# Mutating a minibinder against a Streptomyces lipocalin-like protein

The target is a lipocalin-like domain-containing protein from Streptomyces.

Target sequence: MDDQTQYRLTLLSGGRMVMEGTWFDAAVADRKFRSWIGDYSGLKDTRIVLEEQAGPAGQWLVVKTWPQETGAQ

Starting binder: SLYPPPLLGEDEDEGFLGRIEIRSGSIRIIIEVRPKGGKVEIERIRIFASERNKRRLSSYIERLARVRSYSEFERRIRDLVRALVRLREEEAQ

Here is the predicted structure of the unmutated complex.
């Protein structure tokens, strides 16, 4: 089923997904990315991933992650 | 900035699709939210978990269901996420 999602935030702790939210505004998603860092960095091995969907049926492409990795792709 | 601001929540309504999914082990919680002019209205909470785990989470879910502002929503989501992570870590001991 096609979703109309455009930006997705994923919170991982201990290498496992814990929470996922979806936004259609890039600036809001970026703001939430930063707020989740503040809210959840105290969990074990926190990772936060921001993705954008390339078109309605497109795959999800990573835009950025926290912690930031050099040369992340 | 325009008034009224989001009810002291700076991140309401703009681009939120109204859905958050939380997962920990076999527990999945889907929360659907209707943005409402700077406020948040919980539209639906779906919980996929054992009856034991539903009991452990019931107070968190009830508090989440009563939120009236986006800042309350974020705070209750944070409490719920932390509770779920603690449950997962306890199982690993």
């Amino acid at each position: 089923m096609d979703d109309q999602t455009q930006y997705r935030l994923t919170l991982l702790s201990g290498g496992r997904m814990v929470m996922e939210g979806t936004w259609f505004d890039a600036a809001v998603a970026d703001r939430k990315f930063r707020s989740w860092i503040g809210d959840y960095s105290g969990l074990k091995d926190t990772r936060i991933v921001l993705e954008e969907q390339a078109g309605p049926a497109g795959q999800w492409l990573v835009v950025k992650t926290w912690p930031q990795e050099t040369g992340a792709q | 900035s325009l008034y009224p601001p989001p009810l002291l929540g700076e991140d309401e309504d703009e681009g939120f699709l109204g859905r958050i999914e939380i997962r920990s082990g076999s527990i999945r919680i889907i929360i659907e939210v209707r943005p409402k002019g700077g406020k948040v209205e919980i539209e639906r909470i779906r919980i996929f978990a054992s009856e034991r785990n539903k009991r452990r989470l019931s107070s968190y879910i009830e508090r989440l269901a009563r939120v009236r502002s986006y800042s309350e929503f974020e705070r209750r989501i944070r409490d719920l996420v932390r509770a779920l992570v603690r449950l997962r870590e306890e199982e690993a001991q």

All structures and outcomes described here are computed, not measured.

## 1. D11W, E14F, I20V and V81L

This mutant scores far below the starting binder, which remains the working design. Originally, binder I20 in the first strand and V81 in the third helix both rest on target M19, and V81 also meets target Y40. Binder D11 has no stable partner, and E14 only grazes the surface. The mutant cannot be placed reliably on the target, so no new contacts are available to explain the drop.

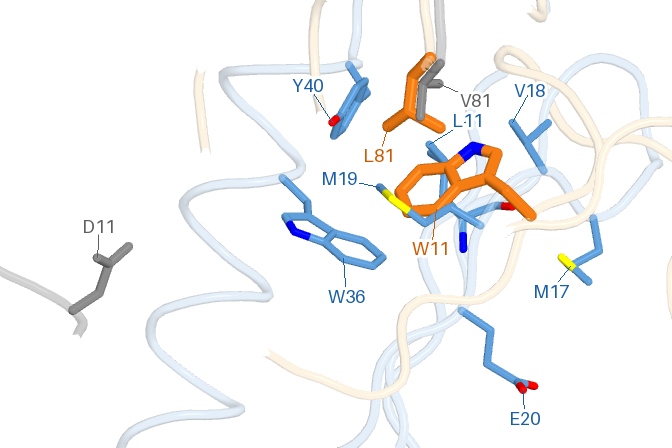
V81L and D11W overlaid on the earlier pose near target M19, W36 and Y40, with old side chains gray, new ones orange and target residues blue. Throughout, dashed lines are the polar contacts of just the one model drawn; the discussion ignores those that don't recur across predictions.

## 2. I20L and R82Y

The pair is predicted to improve binding and enters the working design. Binder L20 keeps the contact with target M19. On the third helix, Y82 preserves arginine's hydrogen bond to the target D39 backbone and adds packing against target Y40 and L43. A ring plausibly suits that hydrophobic patch, but two residues change and the pose shifts, so the credit is uncertain.

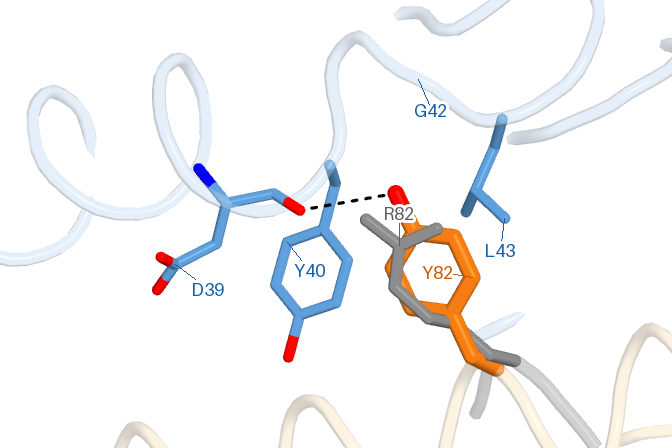
R82Y beside target D39, Y40, G42 and L43.

## 3. Y3D and R23W

These mutations score about level with the working design and are dropped. The pose shifts, and binder loop position 3, previously unengaged, forms a salt bridge with target R34. Binder W23, like arginine, lies against target M17 and hydrogen-bonds to target V18 through the backbone, a pairing that needs no particular side chain.

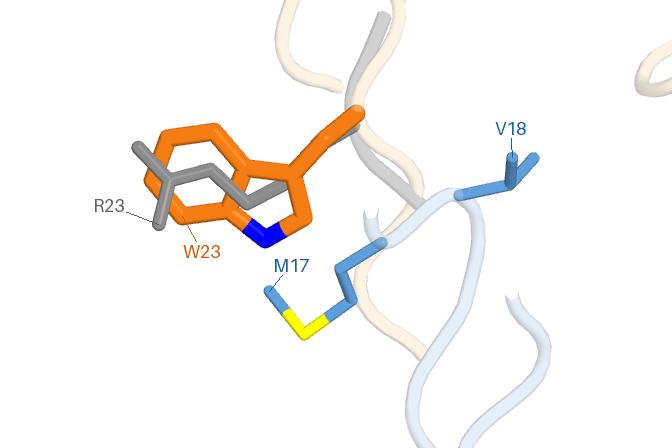
R23W with target M17 and V18.

## 4. R19H, I22V, Y70F and F73P

This combination underperforms in silico and is set aside. The contacts say little about why: binder H19 still skims the target, V22 still meets target V18 and M19, and binder positions 70 and 73 have no lasting contact before or after. Proline lacks a backbone NH and could disturb the third helix, though its effect is not isolated.

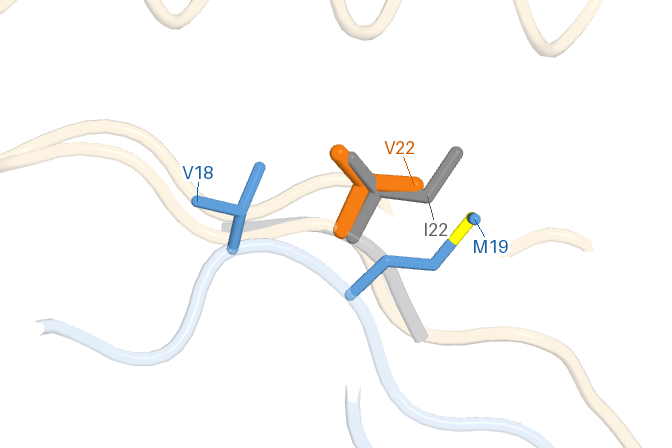
I22V next to target V18 and M19.

## 5. Y3Q and P6Q

Predicted binding is essentially unchanged, and the working design stands. Both positions lie in the binder's N-terminal loop, and neither the old residues nor the glutamines settle against the target.

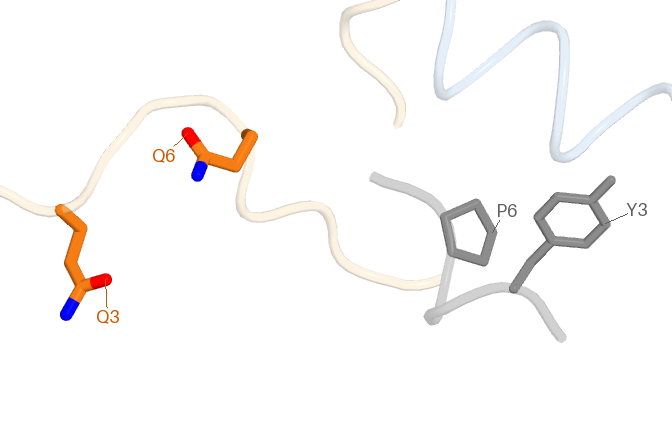
Y3Q and P6Q, with the old binder overlaid on the new pose and no target residue near enough to draw.

## 6. I22L and R78K

The mutant is a better predicted binder, and both mutations are kept. In the binder strand, L22 holds on to target M19 but lets go of V18. In the helix, K78 still lies against target D39 and Y40, without arginine's salt bridge and hydrogen bond. Binder L17 regains a contact with target W23, but the local losses leave the gain without a clear explanation.

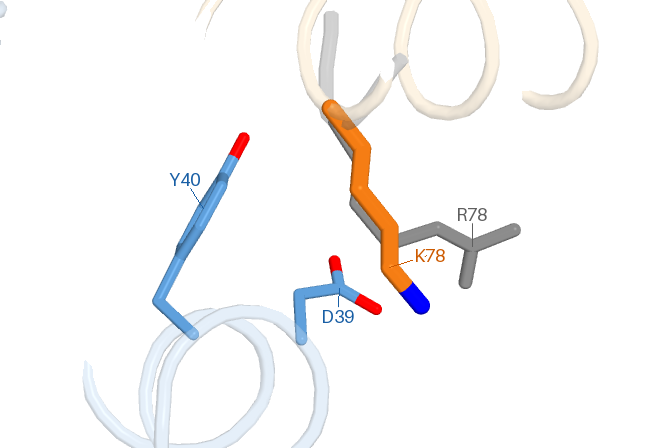
R78K alongside target D39 and Y40.

## 7. L20Q and Y82M

Together these are predicted to impair binding, so neither is retained. Binder Q20 only brushes target M19, where leucine sat firmly. Binder M82 still reaches target Y40 and L43 but loses the hydrogen bond to the D39 backbone. A polar amide is probably a poor partner for methionine, although either mutation could contribute.

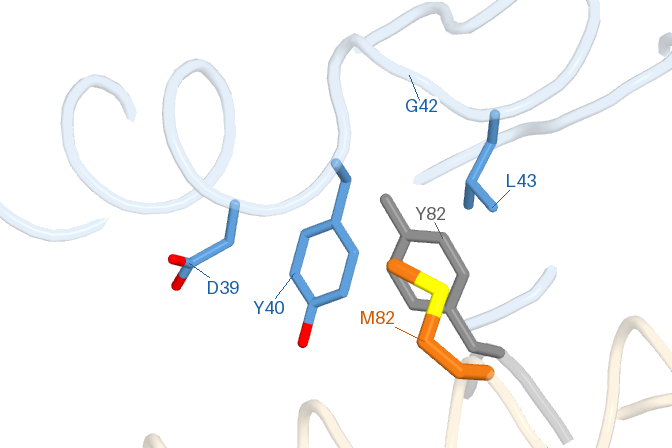
Y82M among target D39, Y40, G42 and L43.

## 8. E21V and G25D

The pair is predicted to be tolerated, with no gain, and is not adopted. Binder V21 keeps the backbone hydrogen bond to target E20 while removing a negative charge next to it. Binder D25 gives an unengaged loop position a salt bridge to target R16. Both changes look electrostatically helpful, so the contacts do not account for the flat result.

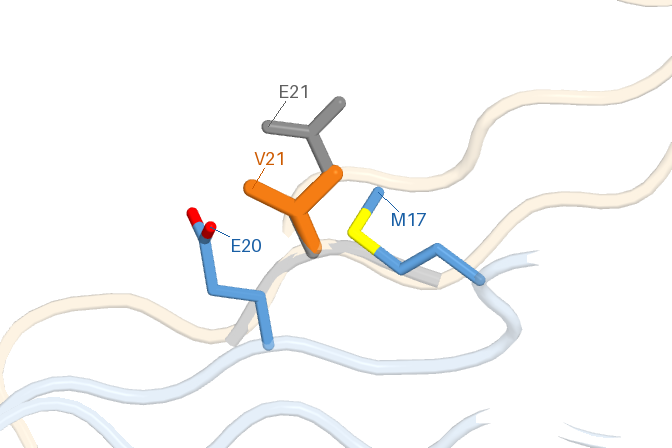
E21V near target M17 and E20.

## 9. V81F and Y82I

This mutant scores far below the working design and is discarded. Binder F81 spreads beyond valine's partners, target M19 and Y40, to L11, S13, M17 and L43. Meanwhile binder I82 loses tyrosine's contacts, binder V85 leaves target V18, and binder R88 loses its hydrogen bond to target S13. The ring at 81 may pry its helical neighbours away even as it touches more of the target.

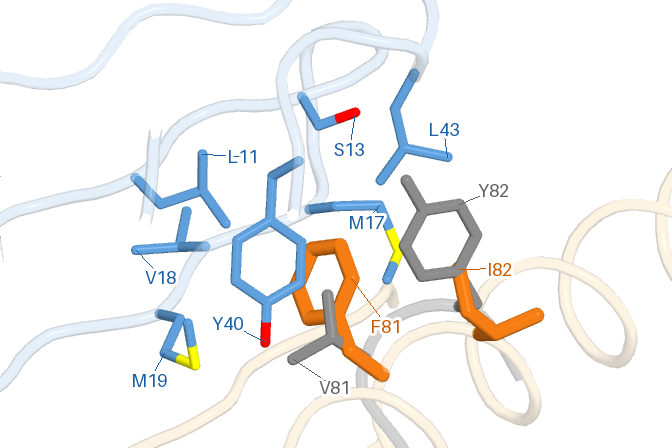
V81F and Y82I with target residues including M17, M19, Y40 and L43.

## 10. D11S, L22F, K78R and Y82F

The set performs much like the working design in silico and is not carried forward. Binder position 11 stays unengaged, F22 keeps target M19, and R78 keeps target D39 and Y40. Binder F82 retains the packing against target Y40 and L43 without the hydrogen bond to D39, suggesting that the ring matters more than that bond.

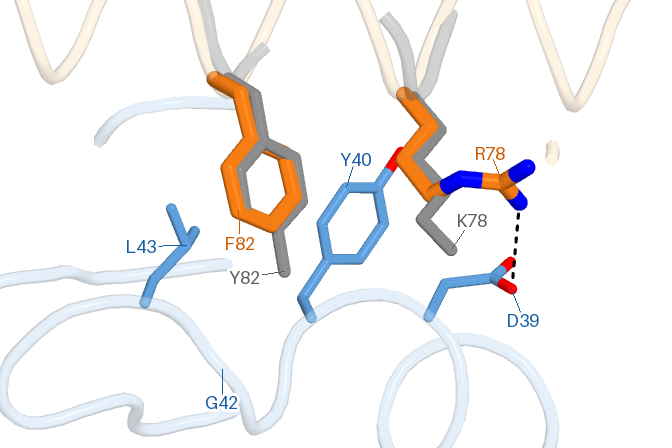
Y82F and K78R beside target D39, Y40 and L43.

## 11. D13N, E14Q, E21Q and R23Y

Predicted binding hardly moves, leaving the working design as it is. Binder loop positions 13 and 14 trade one glancing contact for another. Binder Q21 and Y23 preserve the backbone bonds to target E20 and V18, and the tyrosine covers target V18 as well as M17. Removing the charge beside target E20 again brings no evident benefit.

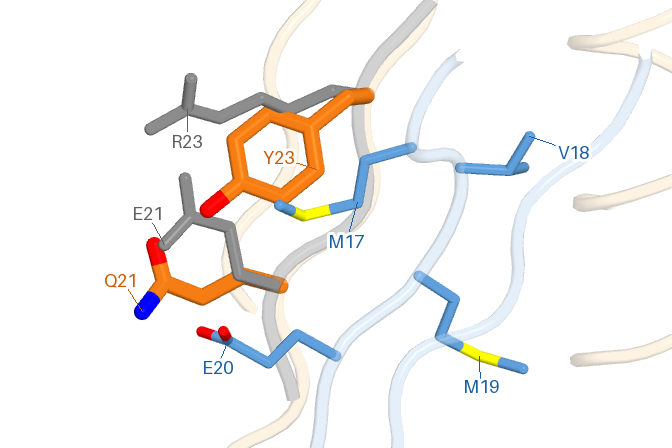
R23Y and E21Q along target M17, V18, M19 and E20.

## 12. E21V, R23I, V81I and R88A

This is a far poorer predicted binder, and it is rejected. The strand's backbone bonds survive, and binder I81 adds target V18 to valine's contacts. Binder A88, however, loses arginine's hydrogen bond to the target S13 backbone and its packing against target R16. That loss, crowding at binder position 81, or both could be responsible.

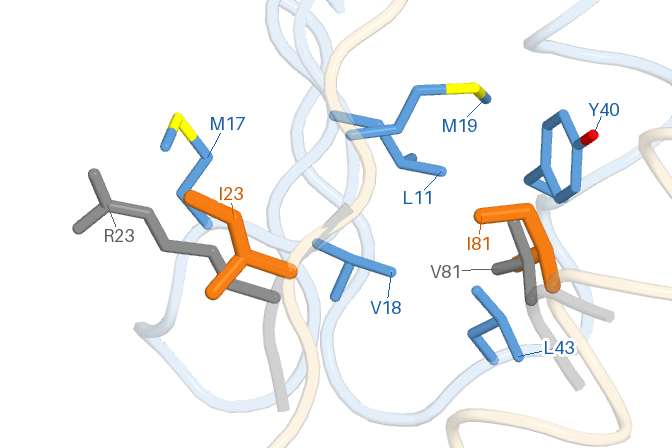
V81I and R23I near target M17, V18, M19 and Y40.

## 13. E21V and R88L

The pair is predicted to be damaging and is left behind. Binder V21 retains its backbone bond to target E20. Binder L88 still touches target R16 and removes a like-charge pairing, but cannot hydrogen-bond to target S13. Since E21V is tolerated in mutant 8, albeit with G25D, losing the arginine is the likelier cause.

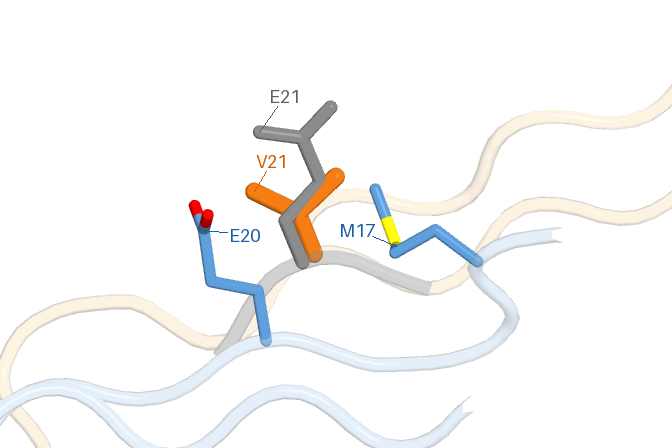
E21V shown with target M17 and E20.

## 14. D13E and L22Y

The mutant underperforms by a wide margin in silico and is not kept. Binder E13 loses only a faint contact with target R31, whereas Y22 leaves target M19 for V18. Phenylalanine at binder position 22 is tolerated in mutant 10, so the trouble may be placing a hydroxyl in greasy surroundings.

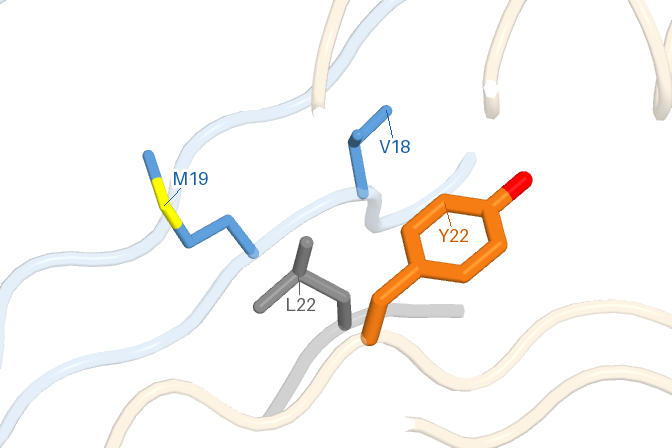
L22Y beside target V18 and M19.

## 15. G18L, G25D, V33Y and S59R

This set is predicted to be advantageous and becomes the working design. None of these binder positions previously held a stable contact. Now L18, in the first strand, lies against target F24, as does binder F16, and binder D25 bridges to target R16. Binder Y33 just grazes target W23, while binder R59 stays unengaged. G25D brings no gain in mutant 8, which makes the hydrophobic cover on target F24 an attractive but unproven explanation.

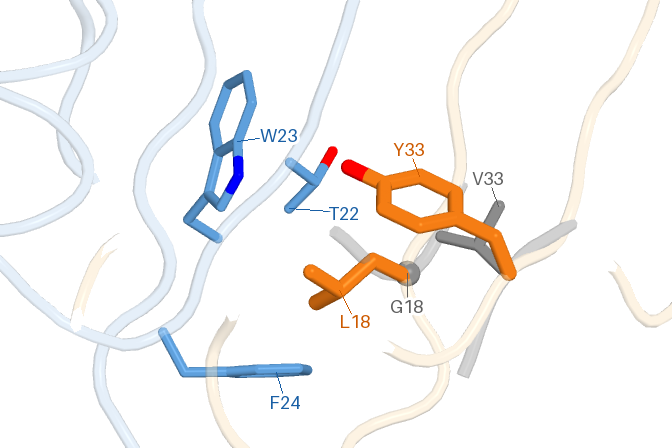
G18L and V33Y near target T22, W23 and F24.

## 16. L18Y and E74W

The pair scores on a par with the working design and is not taken up. Binder Y18 touches target W23 as well as F24. Binder W74 exchanges a salt bridge with target K32 for packing against target W23, K32 and W36. The added packing may simply offset the lost charge pair.

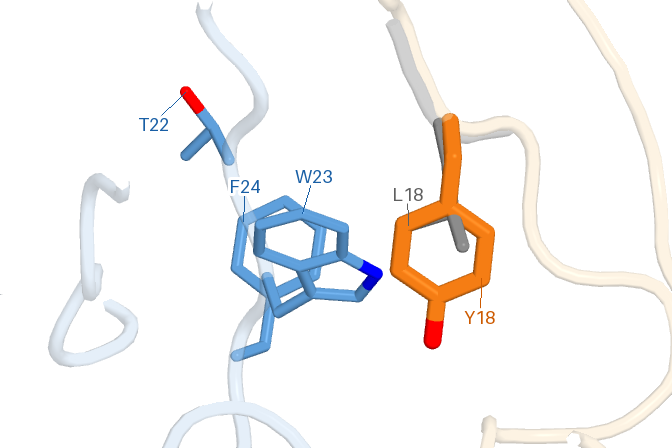
L18Y with target T22, W23 and F24.

## The final design and what the target wants

The best design is mutant 15, which carries G18L, I20L, I22L, G25D, V33Y, S59R, R78K and R82Y. It scores far above the start, and its interface is confidently predicted.

Final binder: SLYPPPLLGEDEDEGFLLRLELRSDSIRIIIEYRPKGGKVEIERIRIFASERNKRRLSRYIERLARVRSYSEFERRIKDLVYALVRLREEEAQ

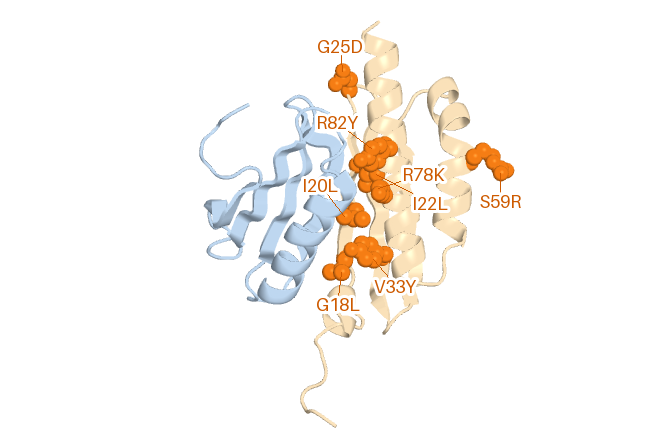
The final complex, with the target pale blue, the binder pale orange and side chains that differ from the start as orange spheres.

The predictions favor a binder strand whose positions 19, 21 and 23 pair through the backbone with target T22, E20 and V18. Side chains at binder 21 and 23 can vary, while leucines at 20 and 22 suit target M19. On either flank, binder F16 and L18 cover target F24, and binder D25 meets target R16.

On the binder's third helix, they favor a small valine at 81 against target M19 and Y40, an aromatic ring at 82 against target Y40 and L43, and arginine at 88 to reach the target backbone at S13.

They argue against polar groups at binder 20 or 22, anything larger than valine at 81, replacing R88, and possibly proline in that helix. Every mutant combines several changes, so these preferences remain inferences, and extra contacts or salt bridges do not reliably improve predicted binding.